User: The target is the histidine kinase domain of the Bacillus subtilis sensor protein CitS, and the binder is an 82-residue minibinder.

Target: AQTHEFSNKLYAILGLLELGEYDEAIDLIKEEYAIQNEQHDLLFHNIHSQQVQAILLGKISKASEKKVKLVIDENSSLAPLPAHIGLSHLITIIGNLIDNAFEAVAEQSVKEVLFFITDMGHDIVIEVSDTGPGVPPEKIEAVFERGYSSKGMRRGYGLANVKDSVRELGGWIELANQKTGGAVFTVFIPKEK

Starting binder: MSLKHELTALVAMAIRYSKFIEEAAKEAKGIKNVNKLSDEELEKYIEKFRKVKEEYEREEGIVLSLRIDRDGTKTLREIEER

Here is the predicted structure of the unmutated complex.
């Protein structure tokens, strides 16, 4: 593993921050996570929620570990979120949708996951798509039920928790299979309670 | 579902898939504020973008979809190719 090299980079980042060398610290972080300038610009300049930014940074790190290409769609944008959409909801919705996509592509030769978010209009729209096999038609209604999992009972709560969290926010969910393969999960969350 | 929610979903789709439906995406991005549109304006945009979505689904992307509404109601659609 690269644990010692990672620890040394953390100390270097801390030193740069204490010296006020913020651009240099940012560059070192970008290098460590292999963050391209375009993805950095989308994440920090188009998505105006520190909570969403933090969740996505964590998933970028996890994607790197799993050798999955996680991409933020270039059309993503988000103004600051309404207060009723808190961190717990965001972790449940975004975190579990992306983790589900990571699992879907785990055995695929092409391992890509795309994240899209926008708040144009009446709702916040979140979409996660993957290059996996999609959801078999006979199972499509079951994937949101507690206990469903292709891999075991303990892993069957992620999408059910997404459904519950979205309903608490007054929203709704769509799931679609793509013609080329893969699944697309889309969540709609009203900006007003 | 209200007209504002429906148009919001269609605008988001047009923006997300802009590479495949470039003209509709440009129009969707030009809508300054869905919340300020009259019902007549909402219905006009929805009709236009619904046609674009249906064509996109047939030609480029979606073969089966499930929607779980706010009240838990499930709507399943199979999208037939032409």
């Amino acid at each position: 593993a690269q644990t010692h090299e990672f620890s040394n980079k953390l100390y270097a980042i801390l030193g740069l921050l204490e010296l006020g060398e913020y651009d240099e610290a940012i560059d070192l972080i970008k290098e460590e996570y292999a963050i391209q300038n375009e993805q950095h610009d989308l994440l920090f300049h188009n998505i105006h929620s520190q909570q969403v930014q933090a969740i996505l940074l964590g998933k970028i790190s996890k994607a790197s570990e799993k050798k999955v290409k996680l991409v933020i769609d270039e059309n993503s944008s988000l103004a600051p979120l309404p207060a009723h959409i808190g961190l717990s909801h965001l972790i449940t919705i975004i975190g579990n949708l992306i983790d589900n996509a990571f699992e879907a592509v785990a055995e695929q030769s092409v391992k890509e996951v795309l994240f899209f978010i926008t708040d144009m209009g009446h709702d916040i729209v979140i979409e996660v798509s993957d290059t996996g096999p999609g959801v078999p038609p006979e199972k499509i209604e079951a994937v949101f039920e507690r206990g469903y999992s292709s891999k075991g009972m303990r892993r069957g709560y992620g999408l059910a928790n997404v459904k519950d969290s979205v309903r608490e926010l007054g929203g709704w969910i769509e799931l679609a299979n793509q013609k080329t393969g893969g699944a697309v999960f889309t969540v709609f969350i009203p900006k007003e309670k | 579902m209200s007209l504002k929610h429906e148009l919001t979903a269609l605008v988001a789709m047009a923006i997300r898939y802009s590479k495949f439906i470039e003209e509709a995406a440009k129009e969707a991005k030009g809508i300054k504020n869905v919340n300020k549109l009259s019902d007549e304006e909402l219905e006009k945009y929805i009709e236009k973008f619904r046609k674009v979505k249906e064509e996109y689904e047939r030609e480029e992307g979606i073969v089966l979809s499930l929607r779980i509404d706010r009240d838990g109601t499930k709507t399943l659609r199979e999208i037939e190719e032409r």

Where does it sit?

Reply: Its first helix lies across the target's sheet, near Phe116 and Glu127, while its first strand pairs with the target's edge strand, from Ile173 to Asn177. All structures and outcomes here are computed, and none is measured.

User: What's the verdict on binder Asn35 to Asp?

Reply: Neutral, with predicted binding about unchanged. Either side chain hydrogen-bonds from this loop to target His122. Asp brings a negative charge near target Glu192, apparently at little cost. The starting design remains the current lead.

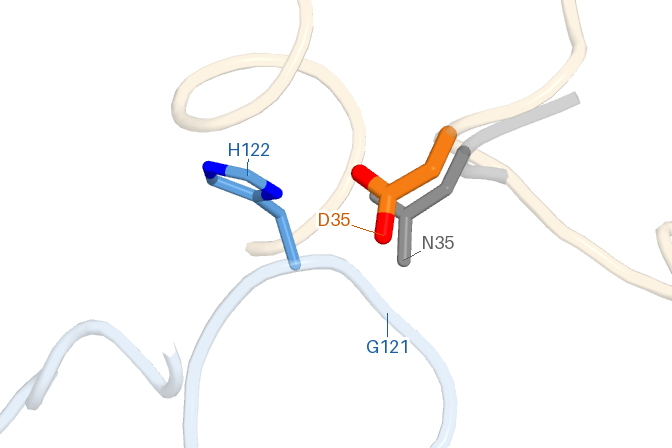
Asn35 to Asp beside target Gly121 and His122, with the old side chain gray, the new one orange and target residues blue. Dashes in these pictures mark polar contacts in a single prediction; a bond that most other predictions lack is treated as absent in the text.

User: Claim: the Lys29 to Tyr mutant and the current lead bind about equally. True or false?

Reply: False; the mutant is predicted to bind better. Lys29, in the second helix, only grazes target Asn75 and Met120. Tyr rests against Met120, and its ring probably suits that nonpolar side chain better. This becomes the current lead.

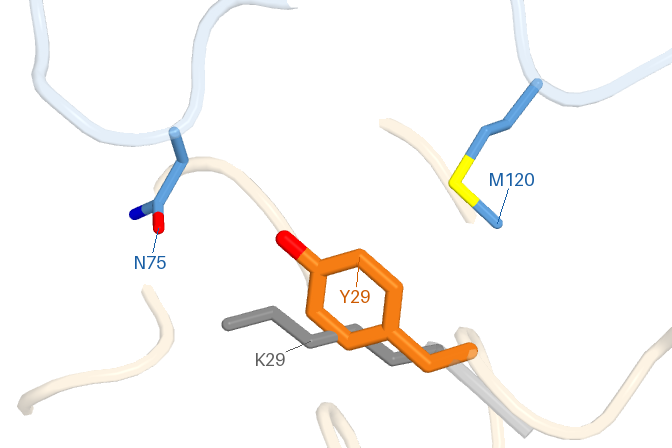
Lys29 to Tyr near target Asn75 and Met120.

User: I'm deciding whether to order Thr8 to Ser. Better or worse?

Reply: Far worse in predicted binding. Thr8, in the first helix, touches target Gly121 and Asp123 and hydrogen-bonds to the His122 backbone. Ser only touches His122, and binder His5 loses its bond to target Asp123. Threonine's methyl group may help seat the helix.

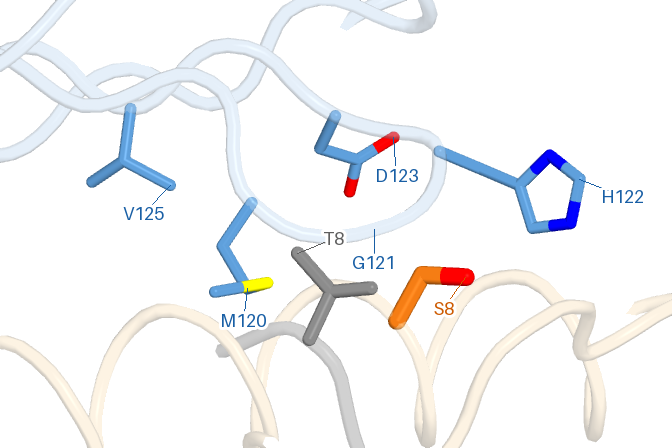
Thr8 to Ser beside target Gly121, His122 and Asp123.

User: Do His5 to Ser, Thr8 to Ser and Leu64 to Gln together help or hurt?

Reply: They hurt predicted binding. Ser5 keeps the hydrogen bond to target Asp123 but gives up histidine's broad packing. Gln64, on the first strand, adds a hydrogen bond to target Asn177. Ser8 is the suspect, given its result alone, although here it retains the bond to target His122.

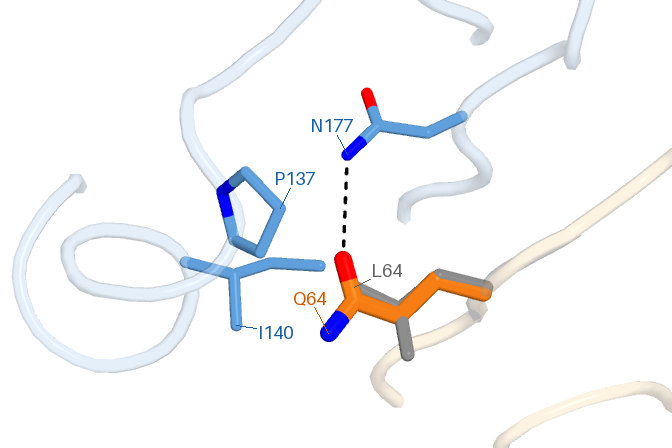
Leu64 to Gln among target Pro137, Ile140 and Asn177.

User: Do Arg16 to Ile, Val34 to Leu, Leu66 to Met and Arg70 to Asn reduce the binder's hold?

Reply: Yes, the predicted hold falls sharply, and the mutant cannot be placed reliably. In the current lead, Arg16 forms salt bridges from the first helix to target Asp73 and Glu127, which Ile cannot do. That is a plausible cause, but the other substitutions also alter interface residues.

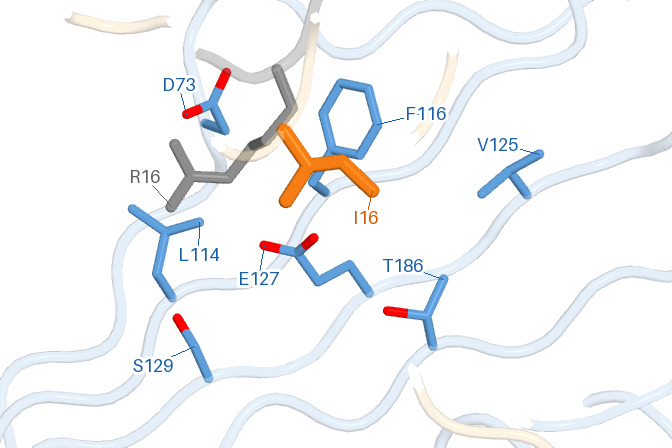
Arg16 to Ile, overlaid on the earlier pose, near target Asp73, Phe116 and Glu127.

User: Say we engineer in Arg16 to Leu, Ile62 to Asn, Val63 to Glu and Arg67 to Tyr. Gain, loss or no real change?

Reply: A large predicted loss, again without a trustworthy pose. Leu cannot pair with the target's acids either, and replacing Arg67 removes a salt bridge to target Glu174. Suspicion of position 16 grows, though it is not isolated.

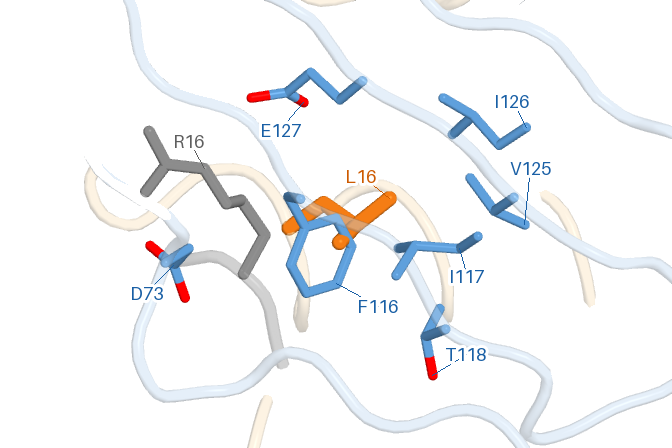
Arg16 to Leu, overlaid on the earlier pose, near target Asp73, Phe116 and Glu127.

User: What's the verdict on Ile62 to Glu, Arg70 to Pro and Glu81 to Lys?

Reply: Neutral; predicted binding barely moves, and the current lead stays. Pro70 still lies against target Gly170 and Gly171, trading a hydrogen bond to Gly170 for a backbone bond to Arg167. Glu62 lets go of target Gln178, and Lys81 loses the salt bridge to target Lys179. These loop positions seem tolerant, unless their effects cancel.

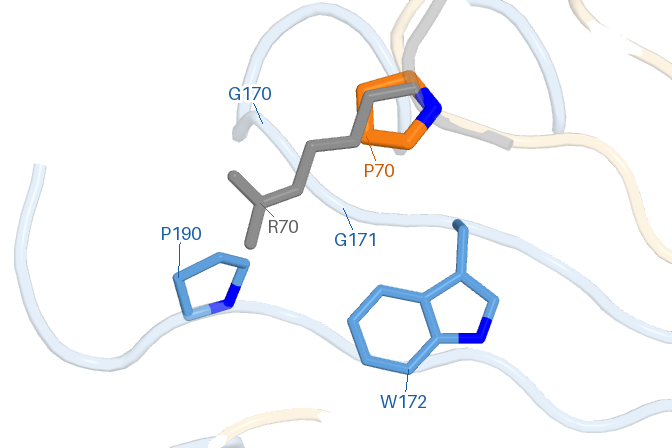
Arg70 to Pro beside target Gly170, Gly171 and Trp172.

User: Claim: combining His5 to Ser, Leu64 to Gln and Arg70 to His leaves binding about equal. True or false?

Reply: False; predicted binding improves, making this the current lead. Gln64 preserves leucine's packing against target Pro137 and Ile140 while its amide bonds to Asn177. His70 makes backbone bonds to target Arg167 and Gly171, and Ser5 keeps the bond to target Asp123. The credit belongs to the set.

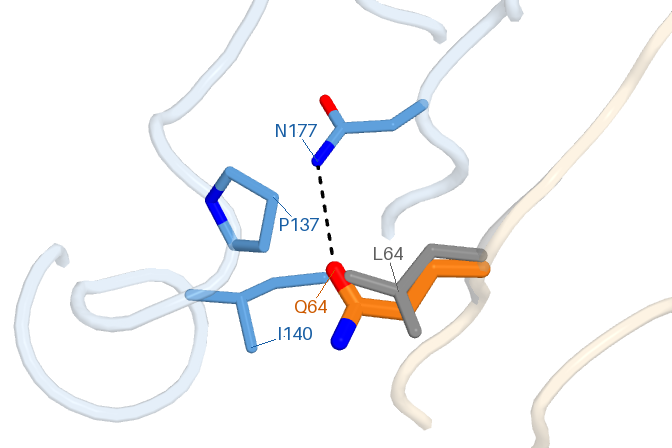
Leu64 to Gln with target Pro137, Ile140 and Asn177.

User: If I order Gln64 to Thr, Ile68 to Gly and Glu81 to Lys, is that better or worse?

Reply: Worse; predicted binding drops. Thr64 retains only its backbone bond to target Asn177. Gly68 surrenders isoleucine's packing against target Phe144, Lys163 and Ile173, along with the backbone bond to Ile173. Lys81 loses target Lys179, but appeared in a neutral mutant, so the shortened strand side chains are likelier causes.

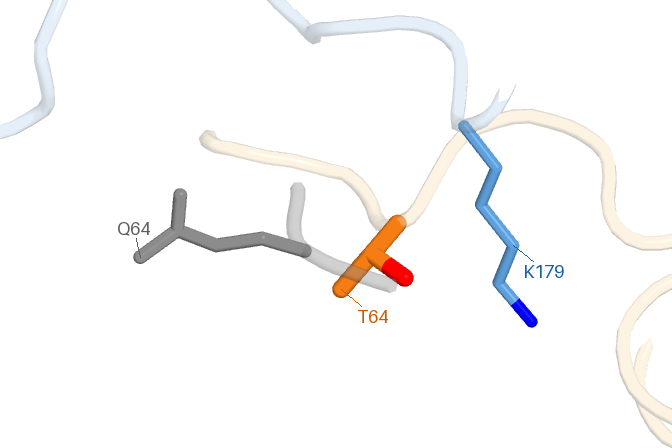
Gln64 to Thr, with the old binder overlaid on the new pose and target Lys179 drawn.

User: Do Val34 to Thr, Asn35 to Phe and Glu60 to Arg help or hurt?

Reply: They hurt badly in the prediction. Thr34 only brushes target Gly121, where Val fitted snugly. Phe35 touches target His122 and Glu192 but cannot supply asparagine's hydrogen bond. Arg60, in the third helix, hardly reaches the target, so the loop changes look more responsible.

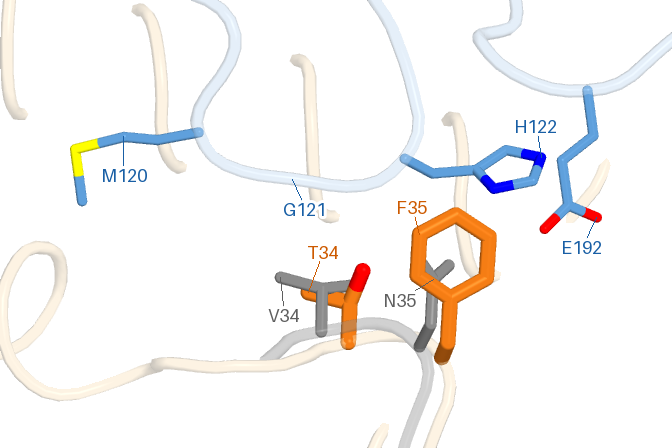
Asn35 to Phe and Val34 to Thr near target Gly121, His122 and Glu192.

User: Do Met13 to Phe, Ile21 to Asn, Val34 to Ile and His70 to Pro weaken the hold?

Reply: No, the predicted hold is firmer, and this becomes the current lead. Ile34 stays against target Gly121, and Pro70 lies on target Gly170 and Gly171. Positions 13 and 21 make no lasting target contact before or after. Elsewhere, binder Tyr29 gains a hydrogen bond to target Asn75, and Lys53 replaces Arg67 as the partner of target Glu174. The contacts don't single out a cause.

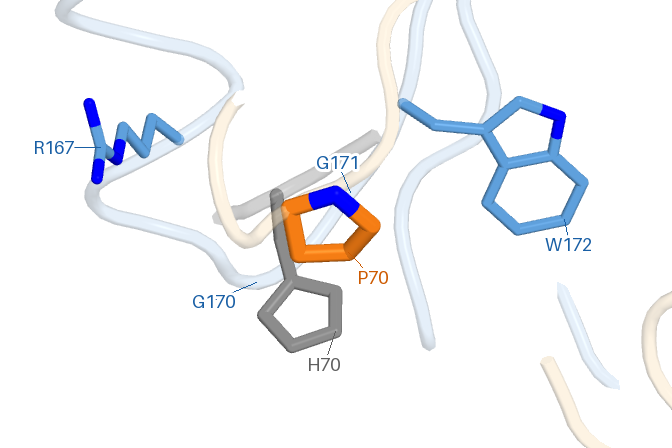
His70 to Pro near target Arg167, Gly170 and Gly171.

User: Say we introduce Met1 to Tyr, Ile68 to Ser and Asp69 to Glu. Gain, loss or no real change?

Reply: A predicted loss. Tyr1 abandons methionine's contact with target Trp172, while position 69 remains peripheral. Ser68 keeps the backbone bond to target Ile173 but leaves Phe144, suggesting that strand pairing also needs nonpolar packing.

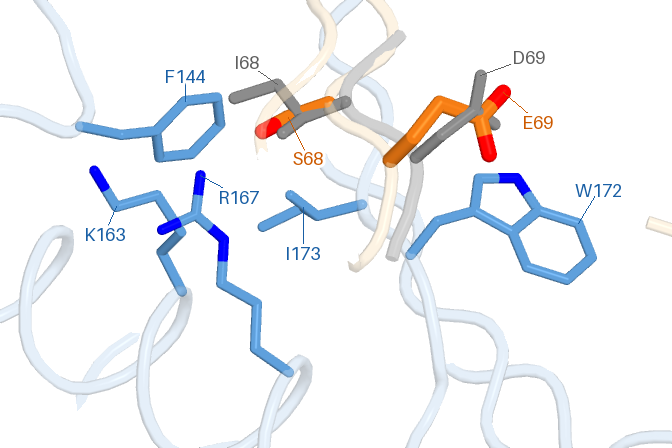
Ile68 to Ser and Asp69 to Glu near target Phe144, Trp172 and Ile173.

User: What's the verdict on Ala9 to Val, Ile34 to Thr and Gly61 to Arg?

Reply: Strongly unfavourable, with much weaker predicted binding. Arg61 keeps glycine's backbone bond to target Lys179 but puts like charges together. Val9 adds contact with target Trp172, yet may crowd the helix against the sheet. Thr34 still touches target Gly121, so its part is unclear.

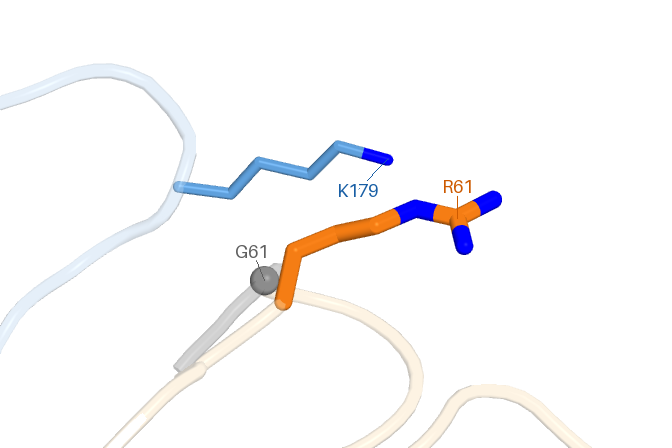
Gly61 to Arg beside target Lys179.

User: Claim: a mutant with Ser18 to Val, Ser65 to Gly, Arg67 to Glu and Leu76 to Trp matches the current lead. True or false?

Reply: False; it is predicted to bind worse. Val18 loses the hydrogen bond to target Asn75, Gly65 barely reaches target Ala176, and Glu67 faces the like-charged target Glu174. Trp76, on the second strand, adds contact with target Pro137 but may nudge binder Gln64 off target Ile140.

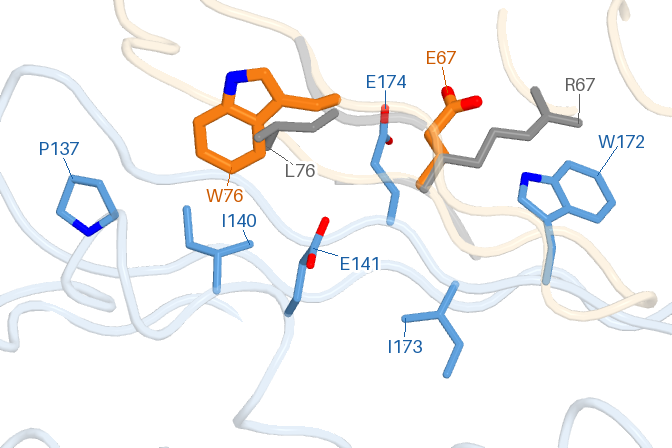
Arg67 to Glu and Leu76 to Trp near target Pro137, Ile140 and Glu174.

User: Would ordering Ile15 to Asn, Tyr17 to Leu and Ser18 to Met give me better or worse binding?

Reply: Far worse, as predicted. Asn15 keeps target Phe116 but loses Asn75 and Met120. Leu17 and Met18 lack the hydroxyls that bonded to target Glu127 and Asn75. Binder Arg16 also loses target Asp73, suggesting that this end of the helix loosens as a unit.

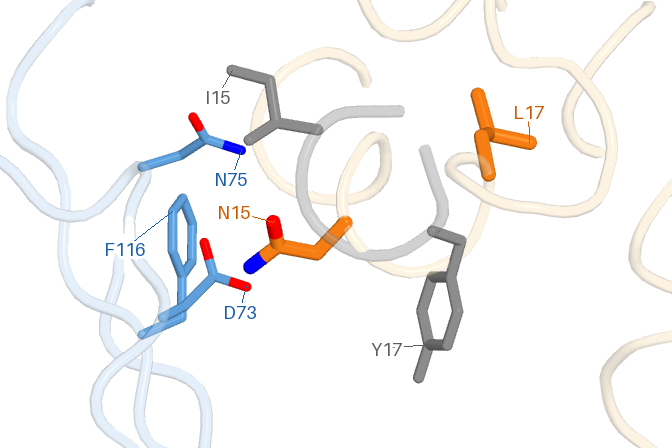
Ile15 to Asn and Tyr17 to Leu near target Asp73, Asn75 and Phe116, with the old binder overlaid on the new pose.

User: Which design is best overall?

Reply: The current lead, carrying Ser5, Phe13, Asn21, Tyr29, Ile34, Gln64 and Pro70. It is predicted to bind far better than the start, with a confidently modelled interface.

Final binder: MSLKSELTALVAFAIRYSKFNEEAAKEAYGIKNINKLSDEELEKYIEKFRKVKEEYEREEGIVQSLRIDPDGTKTLREIEER

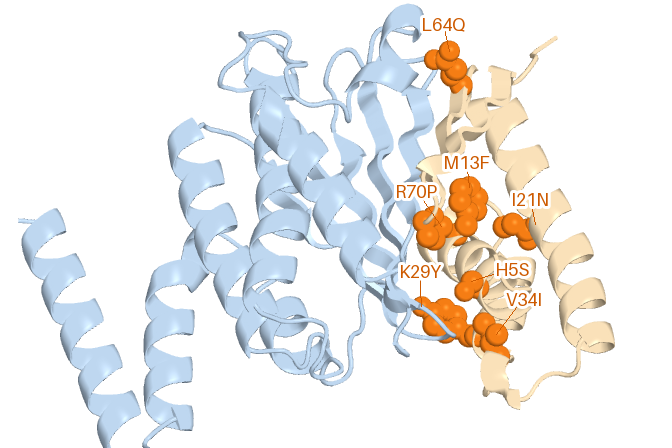
The final complex, with the target pale blue, the binder pale orange and side chains that differ from the start as orange spheres.

User: What does this target want from a binder?

Reply: The predictions most clearly favor binder Thr8 against the target's His122 loop and Tyr29 against target Met120, each tested alone. The combined mutants point to nonpolar Ile15, positive Arg16 by the target's acids, and hydroxyls at 17 and 18. They also favor a nonpolar side chain at 34 and a hydrogen-bonding one at 35.

Along the paired strand, they favor Gln64, which both packs and hydrogen-bonds, and nonpolar bulk at 68 against target Phe144. Position 70 accepts quite different side chains. The things to avoid appear to be shrinking Thr8 or Ile68, stripping the charge from Arg16, and placing like charges beside target Glu174 or Lys179.